A nanobody against a Campylobacter periplasmic protein

The nanobody covers a helical surface of a Campylobacter periplasmic protein, where leucine, methionine and aromatic side chains lie among lysines, glutamates and glutamines. All structures and outcomes here come from computation, and none has been measured.

Target sequence: MRKILIFCALGALALGAQNACEEYVKQSKIYLNELYETKSKQLKDDPQAFRLFELKFSELQKAQEGQAALIIQSGDEKFCERESAKIKSMLDEMRAEKAQK

Starting nanobody: ELQLVESGGGLVQAGGSLTVSCAASGDISSRTSMGWSRQAPGKERELVAEIFPLNFINYADTVKGRFTISRDNAKNTLYLQMNSLKPEDTAMYYCAAINFRASEPLKVHWGQGTQVTVSG

Modelled complex:
Amino acid sequence: MRKILIFCALGALALGAQNACEEYVKQSKIYLNELYETKSKQLKDDPQAFRLFELKFSELQKAQEGQAALIIQSGDEKFCERESAKIKSMLDEMRAEKAQK
Amino acid sequence: ELQLVESGGGLVQAGGSLTVSCAASGDISSRTSMGWSRQAPGKERELVAEIFPLNFINYADTVKGRFTISRDNAKNTLYLQMNSLKPEDTAMYYCAAINFRASEPLKVHWGQGTQVTVSG
Repeated sequence: MRKILIFCALGALALGAQNACEEYVKQSKIYLNELYETKSKQLKDDPQAFRLFELKFSELQKAQEGQAALIIQSGDEKFCERESAKIKSMLDEMRAEKAQK
Repeated sequence: ELQLVESGGGLVQAGGSLTVSCAASGDISSRTSMGWSRQAPGKERELVAEIFPLNFINYADTVKGRFTISRDNAKNTLYLQMNSLKPEDTAMYYCAAINFRASEPLKVHWGQGTQVTVSG
């Protein structure tokens, strides 16, 4: 934690990377919310599968929470823009799957 | 059906390095969670490292700073680079994956494992 914070605190606070990385974190939260809602509906009649999903979702949510501040402070605009594009694609896929059902 | 095959295990001296690989025979994507677990004789299987969707990564405290997980989706391959190995890292190392796509059953897919033995 300190190593990453030191680099962020000393580095490129003037860059637009903070906005790109804030957007990435925001989109990751949107993805997690839609994933939970989608799987809750998909697995309502399969309690064993839903229990597995909830366990893994809890781990994913903790990872997102624990890394969000570090990602924003990193200022790595290129990484954050690339990962945001991946989230958008993943959201489009999940929404298309919901539309089929 | 997703199948996982580990490779790269072996005997290595304490302080040494080793990379284990996991080849996937089915689709893996940014929506696939993948990871490494290990099991030593007489102990429960424990998580070592995990890459989640959205590229979030988690490591067990006992391996942080020494192990690096990565994946190459174009090659359908997950890696674990293990440095500064200790005798207590001796275990069978298992690759695991969960695919969150609606077309896939929600279950943990396990490989058969690859043995890592650290001597000295």

Numbering runs sequentially along each chain and follows no antibody scheme. Each mutant is made from the best design so far, the working design, and compared with it.

Mutant 1. Arg31Ser + Leu106Arg is predicted to be an impaired binder. At the start, Arg31 in CDR1 forms salt bridges with target Glu93 and Glu97, and Leu106 in CDR3 rests on target Ala49, Leu52 and Phe53. A charge may suit that nonpolar patch poorly, but the mutant has no reliable pose to inspect.

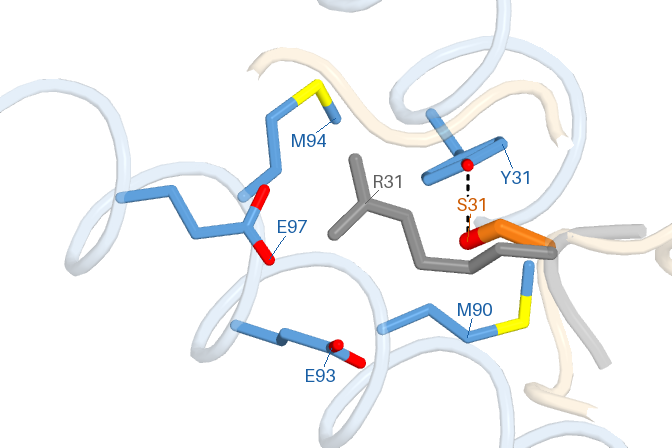
Arg31Ser near target Met90, Glu93 and Glu97, with the old side chain gray, the new one orange and target residues blue. These views use one predicted model apiece and draw its polar contacts as dashes; some don't hold up in repeat predictions, and the text doesn't count them.

Mutant 2. With Arg31Phe + Leu106Phe installed, the nanobody is expected to bind about as well. Phe31 gives up the salt bridges but lies against target Met90 and Glu93, while Phe106 keeps target Leu52 and Phe53 and trades Ala49 for Lys56. Binder Arg101 now pairs with Glu93, which may compensate. Neither edit is kept.

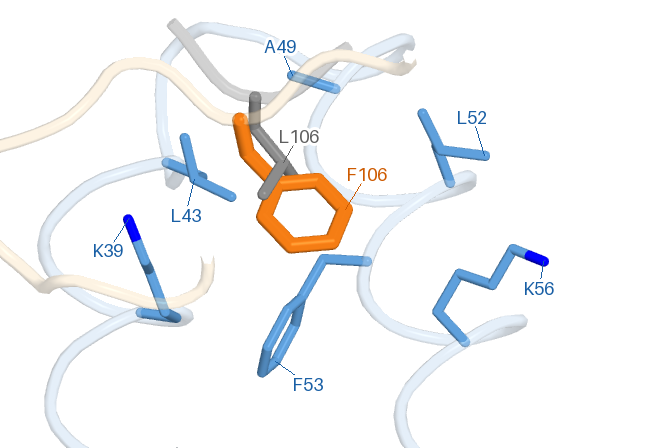
Leu106Phe beside target Leu52, Phe53 and Lys56.

Mutant 3. In Arg31His + Glu50Tyr + Phe56Met, predicted recognition is far poorer than in the working design. Along with the arginine, this removes two CDR2 features: the salt bridge from Glu50 to target Lys56, and the ring lying on target Ser28, Ala63, Gln64 and Gln67. The complex is too uncertain to show which loss matters.

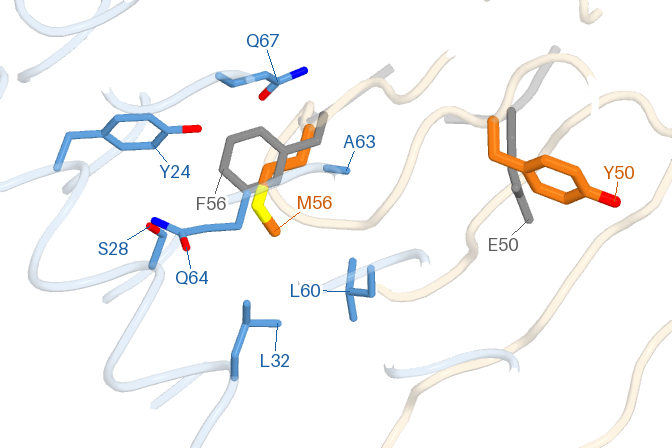
Phe56Met and Glu50Tyr, with target Ser28, Ala63, Gln64 and Gln67.

Mutant 4. For Arg31Asn + Phe100Gln, binding is expected to fall. Phe100 in CDR3 sits against target Lys39 and Phe53, and a polar glutamine probably replaces that ring poorly. However, position 31 also loses its charge, and the mutant cannot be placed with confidence.

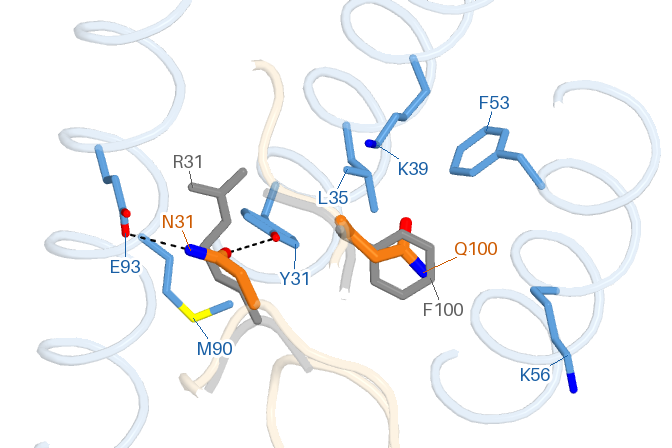
Arg31Asn and Phe100Gln, with target Lys39, Phe53, Met90 and Glu93.

Mutant 5. The computed affinity of Arg31Lys + Asn55Gly sinks below that of the working design. Lysine keeps the salt bridge to target Glu93 but misses Glu97, and glycine drops the CDR2 hydrogen bond to target Glu83. CDR3 contacts also shift, so the cost may be shared.

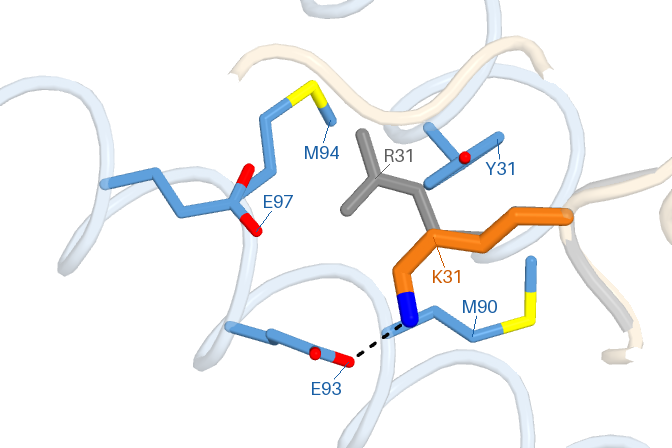
Arg31Lys facing target Met90, Glu93 and Glu97.

Mutant 6. Glu50His + Asn55Trp: predicted binding deteriorates sharply. The original side chains make polar links to target Lys56 and Glu83, respectively. Histidine lacks the negative charge and tryptophan may be too bulky, though no dependable pose emerges to support either explanation.

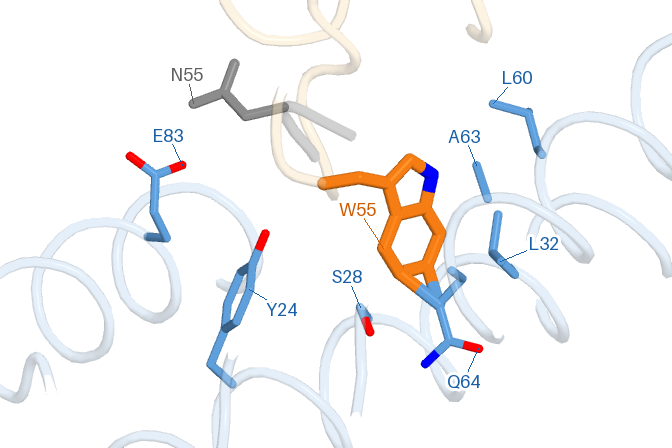
Asn55Trp, with target Tyr24, Ser28 and Glu83.

Mutant 7. Phe100Trp + Ala102Leu is predicted to be an improved binder. Trp100 keeps target Phe53 and reaches Leu35 and Lys56, giving up the backbone hydrogen bond to Lys39. Where alanine leans only on target Glu97, Leu102 also meets Thr38, Lys39, Met94 and Lys98. The larger side chains plausibly fill the space between helices better, and both enter the working design.

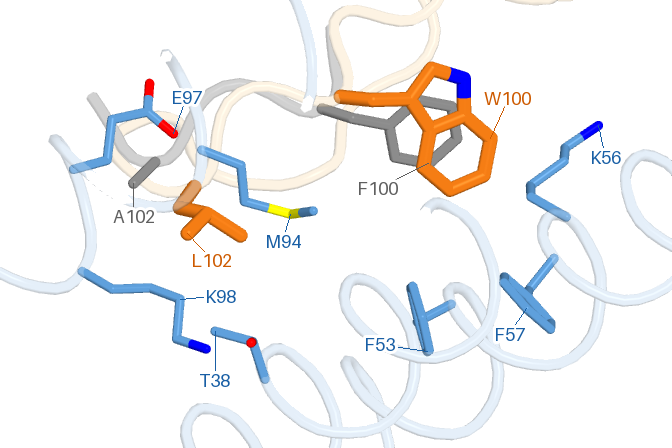
Ala102Leu and Phe100Trp among target Thr38, Phe53, Lys56, Met94 and Lys98.

Mutant 8. With Pro53Ala + Leu54His + Phe56Asn installed, the nanobody is expected to be a far inferior binder. Pro53 only grazes the target, but Leu54 nestles among target Ser28, Tyr31, Leu32, Ile87 and Met90, with binder Phe56 alongside. Making both polar probably undermines the hydrophobic center of CDR2, although the resulting pose is uncertain.

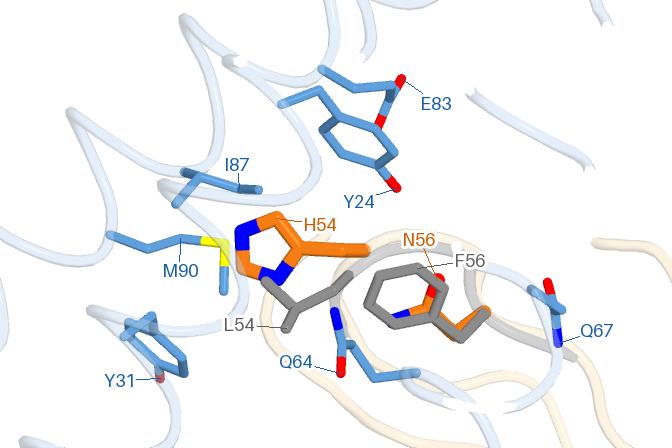
Leu54His and Phe56Asn laid onto the earlier design's pose, with target Tyr31, Gln64, Gln67 and Ile87.

Mutant 9. In Arg31Thr + Phe52Leu, modelled recognition is poorer. Threonine retains target Met90 but loses both salt bridges, the hydrogen bond to Tyr31 and the contact with Met94. Binder Phe52 spans target Glu59, Leu60 and Ala63, whereas leucine reaches only Leu60. Either smaller side chain could be responsible.

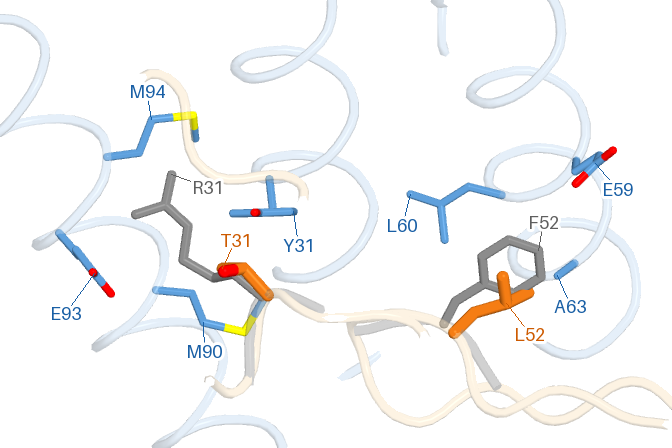
Arg31Thr and Phe52Leu, with target Glu59, Leu60, Ala63 and Met90.

Mutant 10. For Arg31Lys + Pro53Leu + Leu102His, binding is expected to fall steeply. Lys31 again misses target Glu97, and His102 loses the leucine's contacts with target Lys39, Met94 and Lys98. Leu53 gains packing against target Tyr31 and Leu60, but removing a proline may loosen CDR2. The three effects cannot be separated.

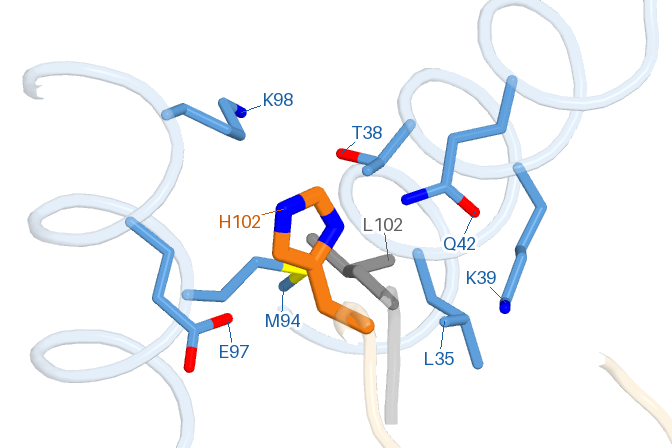
Leu102His among target Thr38, Gln42, Met94 and Glu97.

Mutant 11. The computed affinity of Arg31Phe + Arg101Glu + Glu104Gln drops below that of the working design. Both arginines pair with target Glu97, so the edits remove two of its partners and bring an acid near an acidic helix, a likely penalty. Binder residue 104 merely brushes target Lys39 before and after.

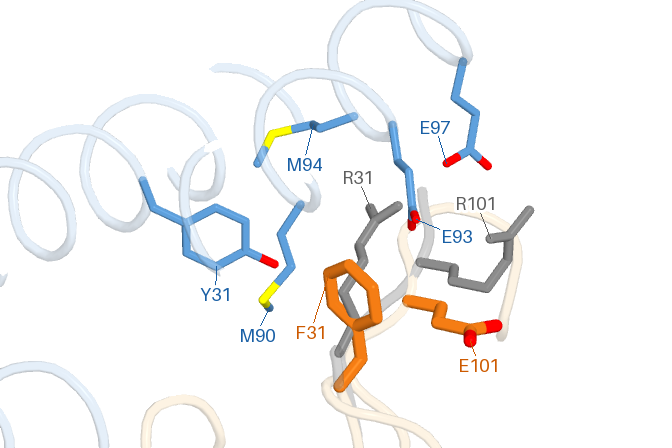
Arg31Phe and Arg101Glu near target Met90, Glu93 and Glu97.

Mutant 12. Ser29Asn + Asn55Gly + Asn58Ser: predicted binding holds steady. Binder positions 29 and 58 make no lasting contact in either form. Gly55 loses the hydrogen bond to target Glu83, which therefore seems dispensable here. The working design is unchanged.

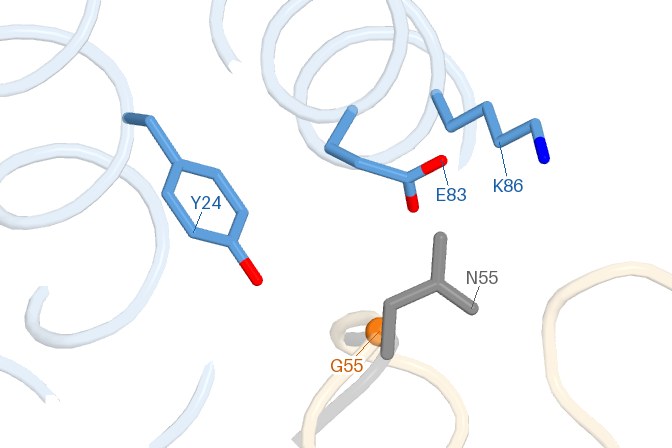
Asn55Gly near target Tyr24, Glu83 and Lys86.

Mutant 13. Ser30Thr + Phe52Tyr is predicted to be a roughly equivalent binder. Thr30 still touches target Met90, and Tyr52 covers target Glu59, Leu60 and Ala63 just as phenylalanine does. There appears to be room for the added methyl and hydroxyl, but neither edit is carried forward.

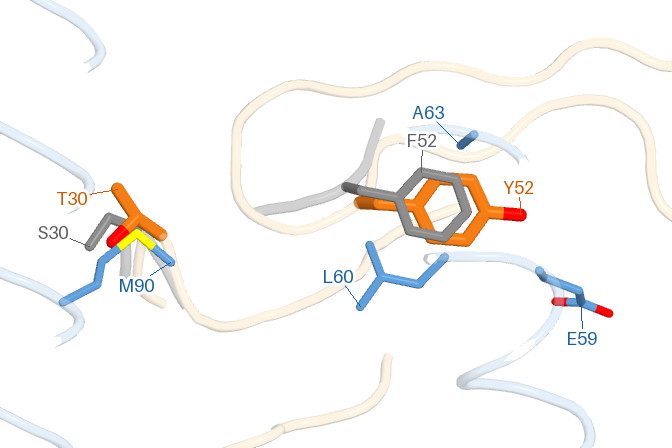
Phe52Tyr and Ser30Thr, with target Glu59, Leu60, Ala63 and Met90.

Mutant 14. With Asn55Gln + Phe56Arg installed, the nanobody is expected to bind much less well. Phe56 lies across target Tyr24, Ser28, Ala63, Gln64 and Gln67, an uncharged surface offering arginine no salt bridge. No trustworthy pose results. I suspect the lost ring more than the glutamine, since position 55 tolerates glycine in mutant 12.

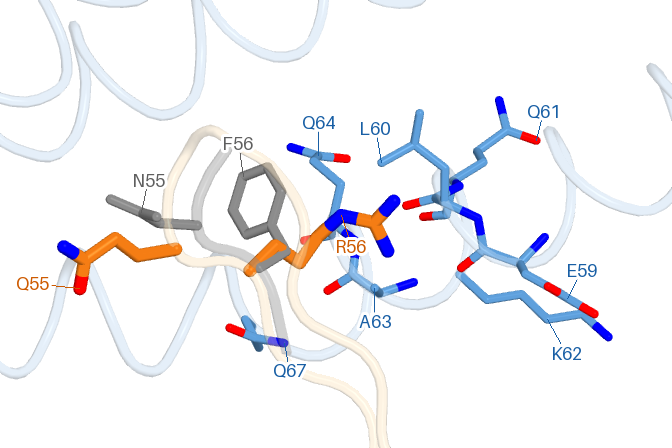
Phe56Arg and Asn55Gln laid onto the earlier design's pose, with target Ala63, Gln64 and Gln67.

Mutant 15. In Asn55Arg + Asn58Lys, predicted recognition about equals that of the working design. Arg55 replaces the hydrogen bond to target Glu83 with a salt bridge, but also approaches target Lys86, and repulsion may cancel the gain. Lys58 finds no stable partner. The pair is not kept.

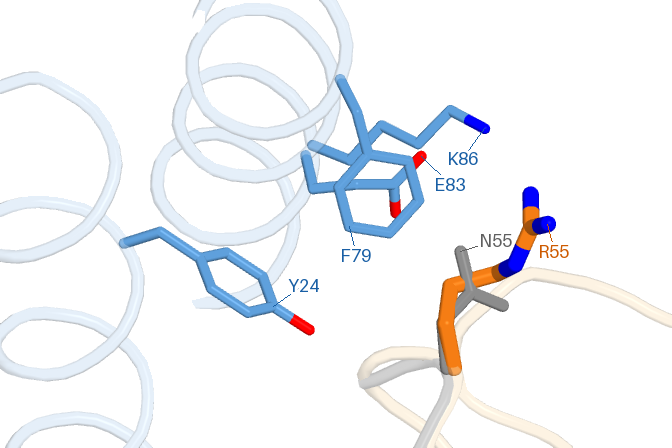
Asn55Arg near target Phe79, Glu83 and Lys86.

Mutant 16. For Arg31Gly + Phe52Leu, binding is expected to fall. Glycine leaves only a glancing contact with target Met90, and leucine again keeps target Leu60 without Glu59 or Ala63. Binder Arg101 picks up target Glu93, apparently without making up for the combined losses.

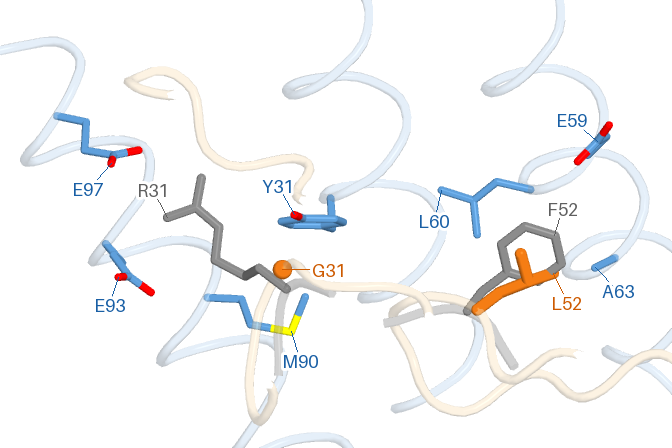
Arg31Gly and Phe52Leu, with target Leu60, Ala63, Met90 and Glu93.

Mutant 17. The computed affinity of Asn55Arg + Ile98Tyr rises above that of the working design. Arg55 pairs with target Glu83 and this time also lies against Phe79, though Lys86 remains close. Tyr98 contacts target Lys56 as isoleucine does, and binder Trp100 gains target Phe57. The added packing may explain the gain, but neither edit is isolated. Both are carried forward.

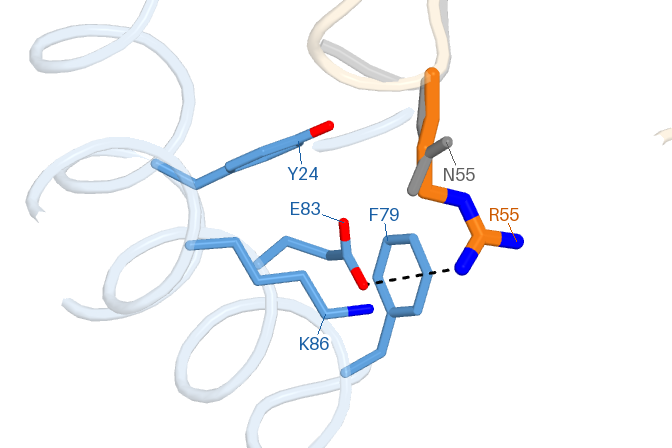
Asn55Arg with target Tyr24, Phe79, Glu83 and Lys86.

Mutant 18. Ser30Asp + Tyr98Ile + Leu106Phe: predicted binding improves. Asp30 settles against target Met90, and Phe106 adds target Lys39 to the leucine's contacts with Leu52, Phe53 and Lys56. The restored Ile98 still meets Lys56, which regains its salt bridge to binder Glu50. A closer fit around that lysine may help, but the credit belongs to the set, which enters the working design.

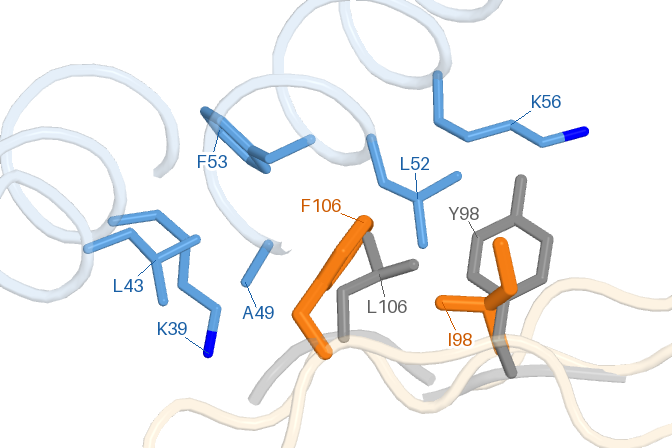
Leu106Phe and Tyr98Ile beside target Lys39, Leu52, Phe53 and Lys56.

Mutant 19. Arg31Ser + Asn58Ser + Val108Pro is predicted to bind about equally well. Ser58 preserves a hydrogen bond that Asn58 now makes to target Glu59, but Ser31 loses both salt bridges and Pro108 largely withdraws from target Leu52. The contacts do not readily explain this tolerance, although binder Arg101 pairs with the same two glutamates in the working design. These edits are not kept.

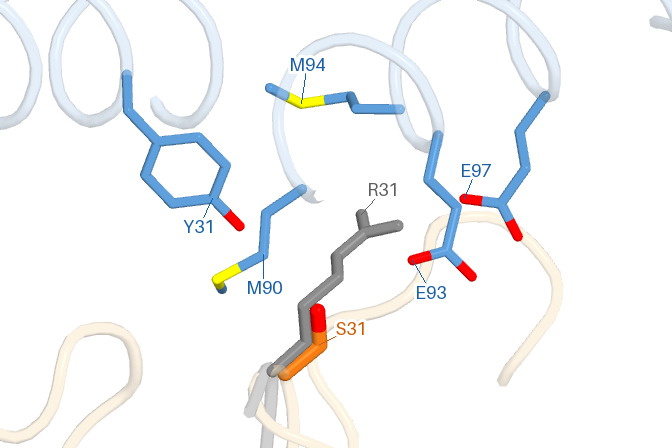
Arg31Ser near target Tyr31, Met90, Glu93 and Glu97.

The best design is mutant 18, which differs from the start by Ser30Asp + Asn55Arg + Phe100Trp + Ala102Leu + Leu106Phe. Its interface is modelled with confidence, and its predicted binding is far better than that of the starting nanobody.

Final nanobody: ELQLVESGGGLVQAGGSLTVSCAASGDISDRTSMGWSRQAPGKERELVAEIFPLRFINYADTVKGRFTISRDNAKNTLYLQMNSLKPEDTAMYYCAAINWRLSEPFKVHWGQGTQVTVSG

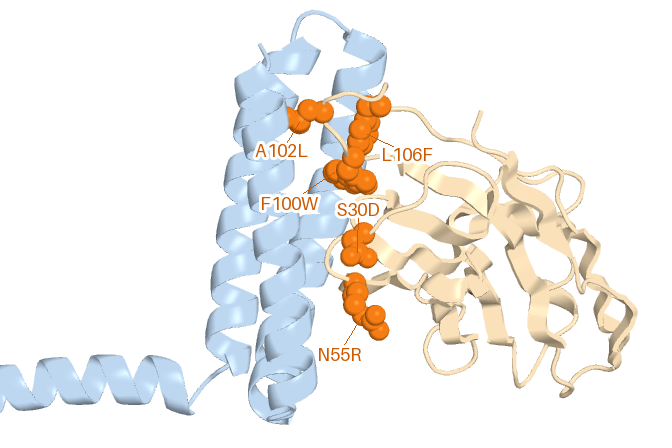
The whole final complex, with the target pale blue, the binder pale orange and side chains that differ from the start as orange spheres.

Against this target, the predictions favor broad hydrophobic contact from CDR2 and CDR3. In CDR2 that means an aromatic ring at 52 over target Leu60 and Ala63, leucine at 54 against target Tyr31 and Ile87, and phenylalanine at 56 along target Gln64 and Gln67. In CDR3 it means tryptophan at 100 and phenylalanine or leucine at 106 around target Phe53, with leucine at 102 reaching target Met94.

Around that core, the predictions favor complementary charge: glutamate at 50 for target Lys56, and arginine at 31 or 101 for target Glu93 and Glu97. Arg31 itself is replaceable in some settings, and binder positions 30, 55 and 58 accept several side chains. The changes to avoid are polar or charged residues at the hydrophobic positions, a smaller side chain at 52, and loss of both arginines together, though each of these preferences is inferred from edits made in combination.